Client: The target is a universal stress protein from Ligilactobacillus ubinensis, and the binder is a 112-residue nanobody.

Target sequence: MYKHILIGIDGSKQAKQAFTIGCSLAEALNAKISLLWVINRDRSMDISFGASEDFYREQAQYARENLQPYIKEATDKKLTVSENVLVGNAKNILADTFPKENGIDLIVIGQTGMNNIEKLVVGSHTSYVIRNSACDVLVVK

Starting nanobody: EVQLVESGGGLVQAGGSLRLSCVASGIDIDDHTMAWYRQPPGNERDWVATIMLDRGFYADSVKGRFTVSRDNAKNTLYLQMNSLEPEDTATYYCWDDYNEIWGQGTLVTVSS

Co-folded model of the target and the binder:
Amino acid sequence: MYKHILIGIDGSKQAKQAFTIGCSLAEALNAKISLLWVINRDRSMDISFGASEDFYREQAQYARENLQPYIKEATDKKLTVSENVLVGNAKNILADTFPKENGIDLIVIGQTGMNNIEKLVVGSHTSYVIRNSACDVLVVK
Amino acid sequence: EVQLVESGGGLVQAGGSLRLSCVASGIDIDDHTMAWYRQPPGNERDWVATIMLDRGFYADSVKGRFTVSRDNAKNTLYLQMNSLEPEDTATYYCWDDYNEIWGQGTLVTVSS
């Protein structure tokens, strides 16, 4: 069935839930895991280049630090896991570039945040991945 | 309805301080990567600050003077702006990177 699961991490509660589900699937399926945190550098927006390369490098370093607890948890469960932090277009990297380059056959991602009054909001990154990925996508609520 | 609403802008003398707020509704901004941008009159929108988890990142032009923070209980992002300069005059916008949505903006005018 699935042999290489991509789990999208961004620090949100939904991404933590996606990690938990992704690890459970990997255990059941004897699959390996790639954890991916994309530092979004969306060039399709009408935003000037005010951010320096140091800014993106610092964010990437901070993301790597915050991935370590996830790596440890997966490793403690005897899972094969890789750490991946990339800077670029988050939608395209999650949906296309990373899965194709790494042989991903399942993408596990969180749906997005919900407020206490309205129960369902689908994030734009999640919506894009569902519509544009060549592999199966599991959206964790 | 999902929206971000900025407030706290106004007229302030150089050297003064303001605190901007960005209240989110229709979404939970807890742990989202979020940012402040500004658009000076007649210019493009520039990045000011980003909060990622509990850490702030800043443009060189505001580092040491501005602090980004959030209050998850109030679903609110803040920008504390100290030692304001006339060059800080702009419309300030809140951005939720996770949902890719903008606020409406709040005008800050710094007089010399």
């Amino acid at each position: 069935m699935y042999k290489h699961i991509l789990i999208g991490i961004d620090g949100s509660k939904q991404a933590k839930q996606a990690f938990t589900i992704g690890c459970s699937l990997a255990e059941a399926l004897n699959a390996k895991i790639s954890l991916l945190w994309v530092i979004n550098r969306d060039r399709s927006m009408d935003i000037s280049f005010g951010a320096s390369e140091d800014f993106y490098r610092e964010q990437a370093q901070y993301a790597r630090e915050n991935l370590q607890p996830y790596i440890k948890e997966a490793t403690d469960k005897k899972l094969t896991v890789s750490e991946n932090v990339l800077v670029g277009n988050a939608k395209n990297i999650l949906a296309d570039t990373f899965p194709k380059e790494n042989g991903i056959d399942l993408i596990v991602i969180g749906q997005t945040g919900m407020n206490n009054i309205e129960k369902l909001v689908v994030g734009s990154h999640t919506s894009y991945v569902i519509r544009n990925s060549a592999c199966d996508v599991l959206v964790v609520k | 309805e999902v929206q971000l609403v900025e407030s706290g802008g106004g007229l302030v003398q150089a050297g003064g301080s303001l605190r901007l707020s960005c209240v989110a509704s229709g979404i939970d901004i807890d742990d989202h990567t979020m940012a402040w941008y500004r658009q000076p009159p007649g210019n493009e929108r520039d990045w000011v600050a980003t909060i990622m988890l509990d850490r702030g990142f800043y443009a060189d032009s505001v580092k040491g003077r501005f602090t980004v923070s959030r209050d998850n209980a109030k679903n609110t992002l803040y920008l504390q702006m100290n030692s304001l300069e006339p060059e800080d005059t702009a419309t300030y916008y809140c951005w939720d990177d996770y949902n890719e949505i903008w606020g409406q903006g709040t005008l800050v005018t710094v007089s010399s």

How does the starting design sit?

Consultant: All the structures and binding outcomes here come from computer prediction, not measurement. Numbering runs sequentially along each chain, without an antibody scheme.

The binder's CDR2 lays Met52, Leu53, Arg55 and Phe57 against a surface around the target's Tyr62. In CDR1, Asp28 and Asp30 form salt bridges with the target's Lys13. In CDR3, Asp97 and Glu100 hydrogen-bond to the target's Asn40, while Tyr98 rests on its Asp10 and Thr112. Framework residues cover the target's Met45, Ile47, Ala51 and Phe55.

Client: If the binder carried Asp30→Asn and Phe57→Val, would it lose grip on the target?

Consultant: Yes, its predicted grip loosens sharply. In the parent sequence, meaning the best design so far, Asp30 pairs with the target's Lys13, and Phe57 lies against its Phe55, Glu58, Gln59 and Tyr62. Asparagine removes the charge and valine removes the ring. The mutant cannot be placed reliably, and either loss could be responsible.

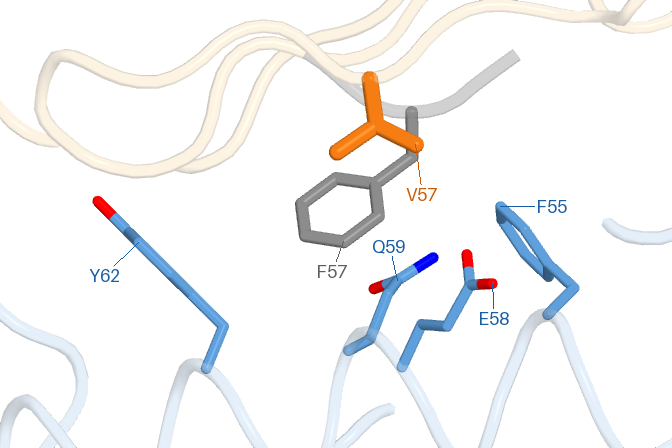
Phe57→Val beside the target's Phe55, Glu58, Gln59 and Tyr62, with the old side chain gray, the new one orange and target residues blue. In every panel, a dashed line is a polar contact in that particular model; a bond that most other predictions lack is treated as absent in the text.

Client: Will Asp30→Glu let the binder engage the target more strongly?

Consultant: No, about as strongly, by prediction. Glutamate is one carbon longer but keeps the charge and the salt bridge to the target's Lys13. Elsewhere, the binder's Asn99 loses a backbone hydrogen bond to the target's Ser124. The parent sequence stays.

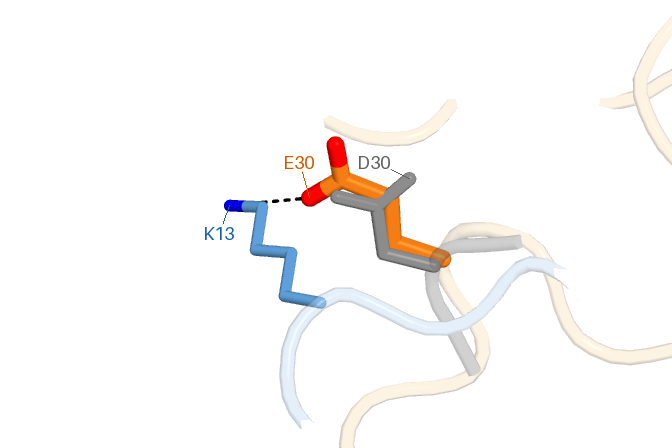
Asp30→Glu with the target's Lys13.

Client: How does a mutant with Gly26→Ile and Tyr98→Phe fare against the parent sequence?

Consultant: It is predicted to fare about equally, so neither mutation is kept. Position 26 in CDR1 only grazes the target, before and after. Phe98 keeps tyrosine's contacts with the target's Asp10 and Thr112 and adds a backbone hydrogen bond to its Ser124, suggesting that the hydroxyl is dispensable.

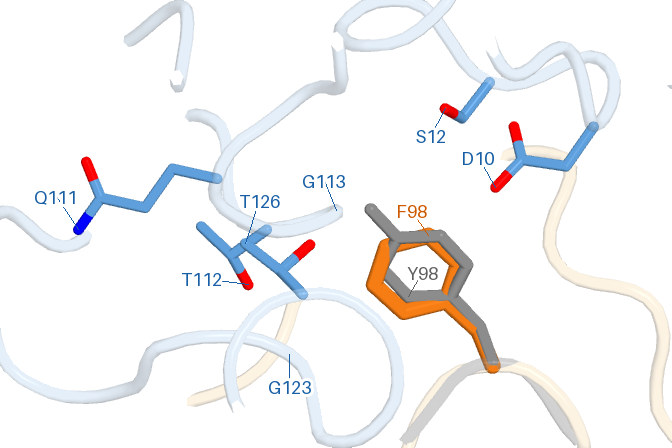
Tyr98→Phe among target residues including Asp10, Ser12 and Thr112.

Client: Should I expect Leu53→Tyr to leave binding intact, or change it?

Consultant: Expect a large change for the worse. Tyrosine meets the same target residues as leucine, namely Gly11, Trp37, Tyr62 and Asn66, and the binder's Glu1 even gains a salt bridge to the target's Lys119. The contacts don't explain the drop, though a rigid ring with a polar tip may fit this spot poorly.

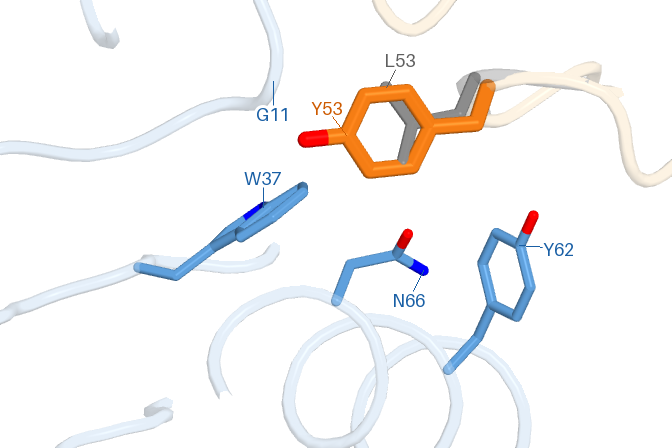
Leu53→Tyr with the target's Gly11, Trp37, Tyr62 and Asn66.

Client: What consequence does Arg55→Lys have for binding?

Consultant: Essentially none is predicted. Both side chains are long, flexible and positive, and both lie against the target's Tyr62, so arginine's particular head group seems unnecessary. The parent sequence retains Arg55.

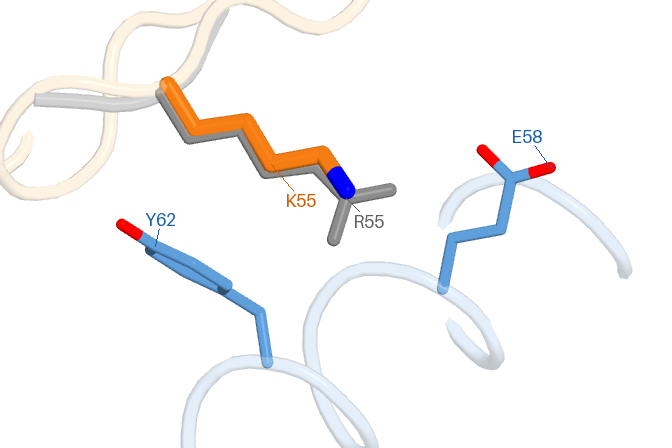
Arg55→Lys near the target's Glu58 and Tyr62.

Client: With Asp30→Leu and Asp97→Gln, would the binder lose its hold?

Consultant: Yes, its modelled hold loosens. Leu30 gives up the salt bridge to the target's Lys13 and finds no lasting contact. Gln97 still touches the target's Asn40, but without aspartate's hydrogen bond. The binder's Glu100 also loses its bond to Asn40, and its Val2 leaves the target's Val121. Losing polar links in both loops probably hurts, though I can't apportion the cost.

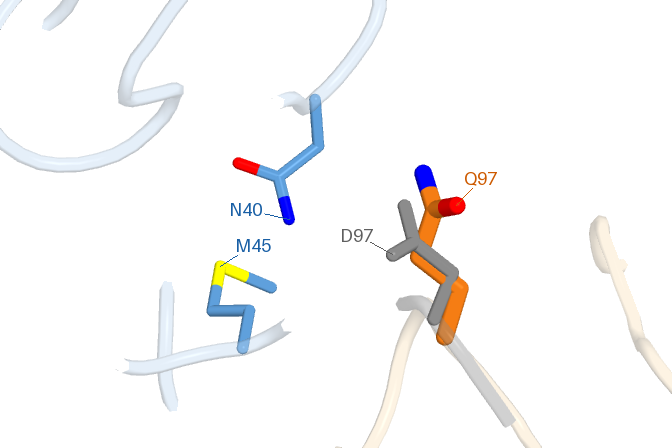
Asp97→Gln beside the target's Asn40 and Met45.

Client: Will the binder's Arg55→Phe make it engage more strongly?

Consultant: No, the prediction is much weaker engagement. Phenylalanine still rests on the target's Tyr62, so contacts alone give no reason. Since lysine is tolerated, I infer that the site prefers a flexible, positive side chain, perhaps because the target's Glu58 is nearby.

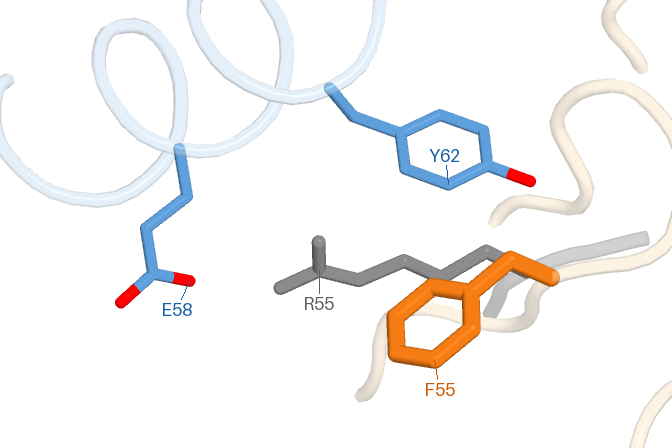
Arg55→Phe near the target's Glu58 and Tyr62.

Client: Briefly, how does a mutant with Ile29→Val and Tyr98→Ile compare with the parent sequence?

Consultant: It fares better in the prediction and becomes the parent sequence, with both mutations. Residue 29 has no consistent target contact in either form, while Ile98 takes over tyrosine's place on the target's Asp10 and Thr112. The binder's Asp31 now lies against the target's Ser12 and Lys13, hydrogen-bonding to the latter's backbone. Meanwhile, the binder's Val2 and Thr50 lose their packing, and Asp97 loses its hydrogen bond. The smaller side chains may let the loops settle differently, but neither mutation can be credited alone.

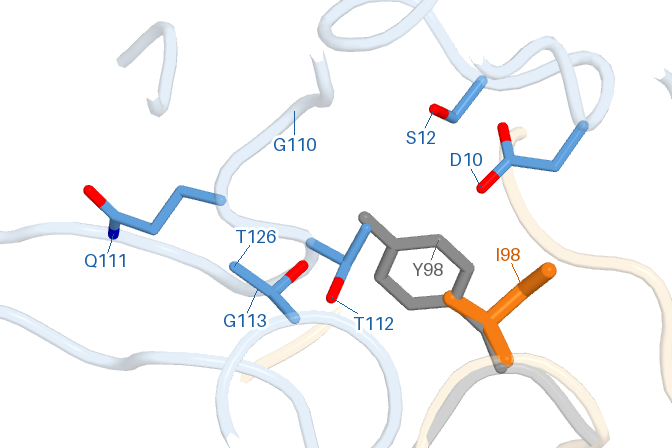
Tyr98→Ile among target residues including Asp10, Ser12 and Thr112.

Client: Should I expect Asp28→Gly with Phe57→Leu to preserve binding, or alter it?

Consultant: Expect it to become far worse, with no dependable placement on the target. In this parent, Asp28 only brushes the target's Lys13 and Met114, whereas Phe57 packs against its Glu58, Gln59 and Tyr62. Leucine is hydrophobic but lacks the flat ring, which I suspect matters. Glycine could also make CDR1 too flexible.

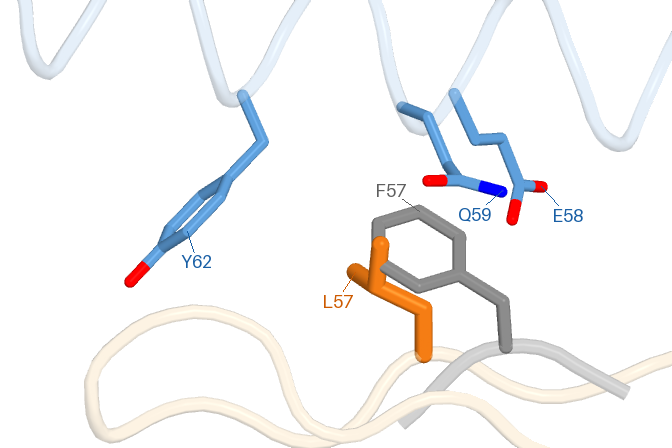
Phe57→Leu with the target's Glu58, Gln59 and Tyr62.

Client: What do Phe57→Val and Ile98→Phe together do to binding?

Consultant: Predicted binding becomes much weaker, again without a trustworthy pose. The parent has Phe57 on the target helix bearing Tyr62, and Ile98 on the target's Asp10 and Thr112. Phe98 was tolerated in an earlier mutant, so suspicion falls on removing Phe57, though that change is never seen alone.

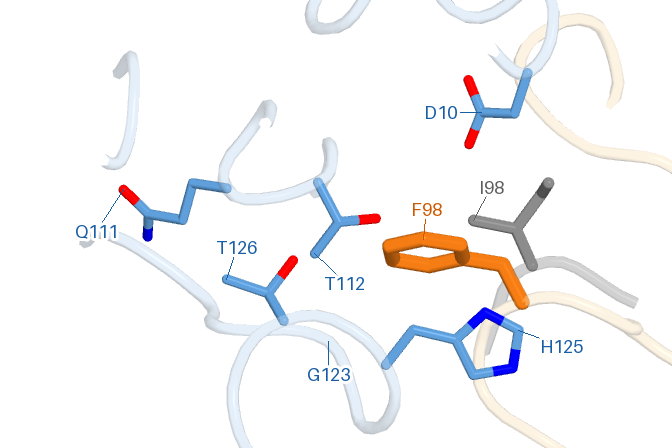
Ile98→Phe among target residues including Asp10, Thr112 and His125.

Client: Would a Leu53→Phe mutant lose grip?

Consultant: Yes, its computed grip loosens. Phenylalanine keeps leucine's target neighbours, Gly11, Trp37, Tyr62 and Asn66. However, the binder's Asp31 loses its contacts with the target's Ser12 and Lys13, even as its Asp28 regains a salt bridge to Lys13. Both aromatic replacements do worse than leucine, so ring bulk seems a likelier problem than tyrosine's hydroxyl alone.

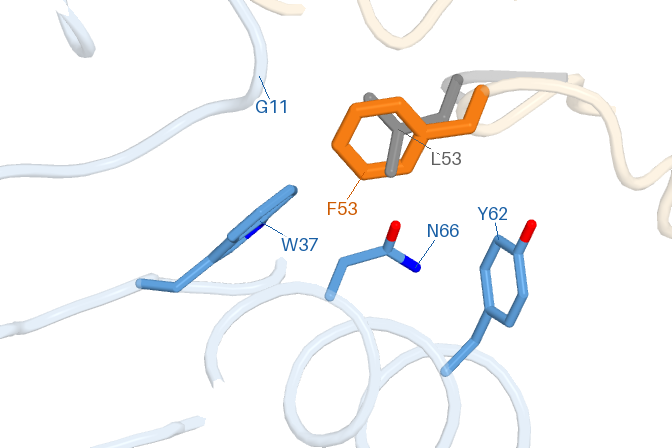
Leu53→Phe with the target's Gly11, Trp37, Tyr62 and Asn66.

Client: Will Asp28→Asn plus Asp97→Ile give stronger engagement?

Consultant: No, far weaker engagement is predicted. Asn28 loses aspartate's faint contact with the target's Lys13 and Met114. Ile97, like aspartate in this parent, merely skims the target's Asn40 and His125. But the binder's Glu100 loses its hydrogen bond to Asn40 and its packing on His125. That bond also vanished in the mutant with Gln97, so Asp97 may help organize this polar patch, although both mutants change CDR1 too.

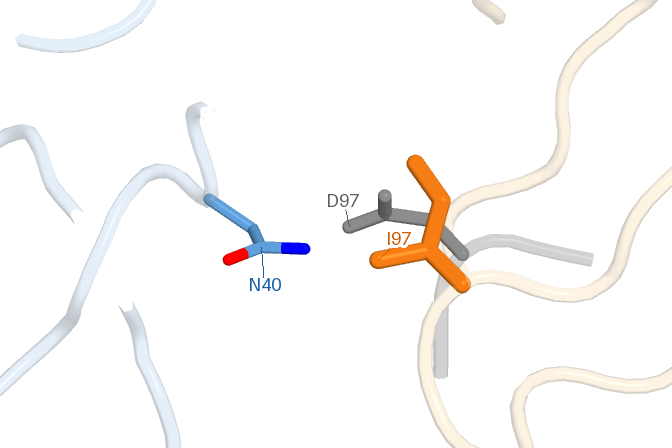
Asp97→Ile beside the target's Asn40.

Client: How does Gly26→Glu with Asp31→Asn fare against the parent sequence?

Consultant: It is predicted to fare better, and both mutations enter the parent sequence. Glu26 packs against the target's Met114, replacing glycine's backbone hydrogen bond to it. Asn31 gives up aspartate's hold on the target's Ser12 and Lys13, only grazing Asp10, Gly11 and Ser12. The binder's Asp28 gains a salt bridge to Lys13, while Asn99 loses its backbone bond to the target's Ser124. Redistributing CDR1's negative charge may help, but these trades don't clearly explain the gain.

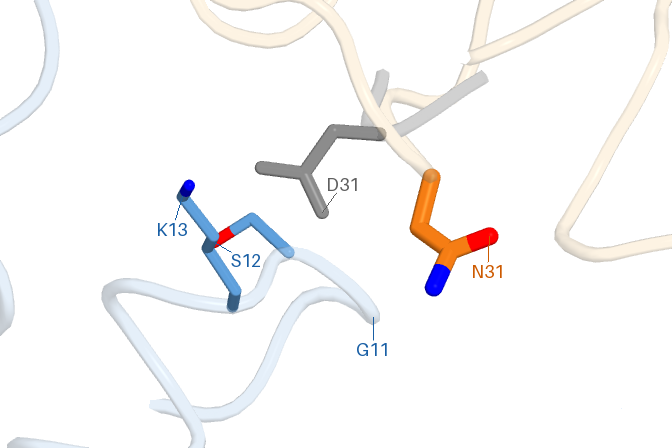
Asp31→Asn near the target's Gly11, Ser12 and Lys13.

Client: Should I expect the binder's Ala59→Leu to leave binding intact, or change it?

Consultant: Expect it to stay about the same. Alanine at this CDR2 position makes no regular contact, while leucine reaches the target's Gly50. Touching a residue with no side chain apparently adds little, and the mutation is not kept.

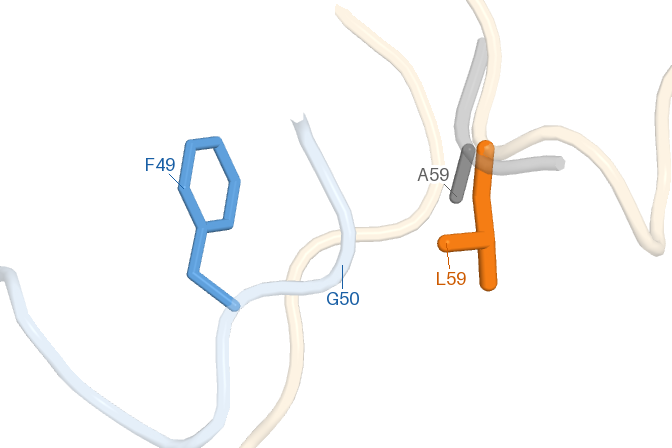
Ala59→Leu beside the target's Phe49 and Gly50.

Client: What follows for binding from Leu53→Glu together with Arg55→Ser?

Consultant: Modelled binding becomes much weaker. The binder adopts a different pose, in which neither new residue keeps a stable contact. Leu53 had nestled against the target's Trp37 and Tyr62, and Arg55 had also leaned on Tyr62. A charge in a hydrophobic spot and a much shorter side chain nearby could each undermine that packing.

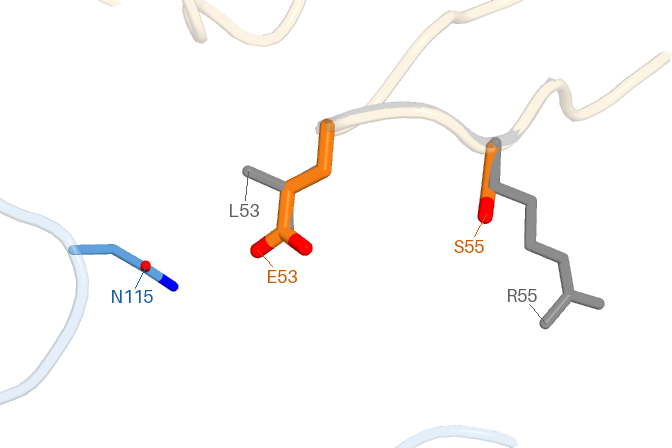
Leu53→Glu and Arg55→Ser, with the old binder laid onto the new pose and the target's Asn115 drawn.

Client: If Asp30→Glu were made in the current parent sequence, would the binder lose grip?

Consultant: No, its predicted grip tightens, and the mutation is kept. Asp30 now only brushes the target's Ser12 and Lys13, whereas Glu30 packs against Lys13 and forms a salt bridge with it. This swap made little difference when aspartate already reached the lysine, so the extra length seems useful once the surrounding residues have changed.

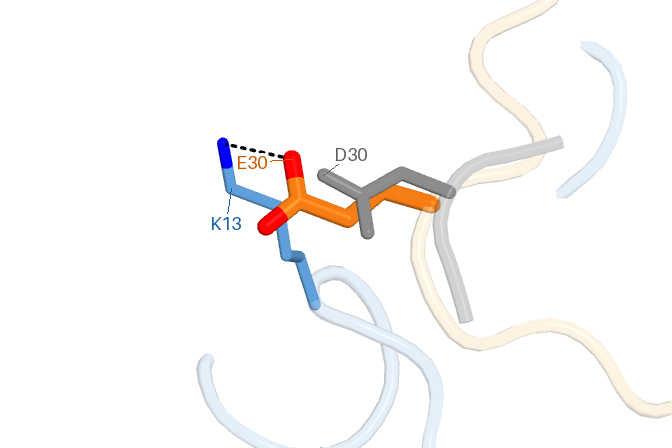
Asp30→Glu in the updated parent, with the target's Lys13.

Client: Which design is best overall?

Consultant: That mutant, carrying Gly26→Glu, Ile29→Val, Asp30→Glu, Asp31→Asn and Tyr98→Ile. It is predicted to bind far better than the start, with a confidently modelled interface.

Final sequence: EVQLVESGGGLVQAGGSLRLSCVASEIDVENHTMAWYRQPPGNERDWVATIMLDRGFYADSVKGRFTVSRDNAKNTLYLQMNSLEPEDTATYYCWDDINEIWGQGTLVTVSS

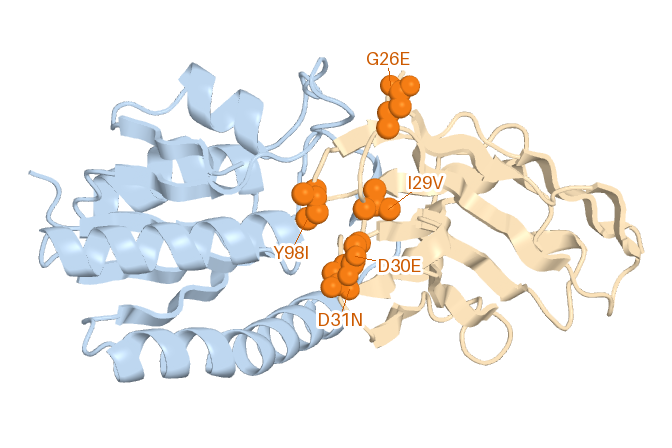
The final complex, with the target pale blue, the binder pale orange and side chains that differ from the start as orange spheres.

Client: So what does this target want from a binder?

Consultant: The predictions favor precise CDR2 packing around the target's Tyr62, with leucine at binder position 53, arginine or lysine at 55, and probably phenylalanine at 57. The binder's Met52 and framework residues Tyr37, Trp47, Trp95 and Trp102 supply further packing, though they go untested.

They also favor acids facing the target's lysines. In the final model, the binder's Glu30 pairs with Lys13, Glu26 with Lys119 and Glu100 with Lys91. The binder's Asp97 and Glu100 both hydrogen-bond to the target's Asn40, and isoleucine at 98 suffices to cover its Asp10 and Thr112.

The predictions argue against aromatic rings at binder positions 53 and 55. Less certainly, because these come from paired mutations, avoid a charge at 53, a smaller side chain at 57, and removing the acids at 28, 30 or 97.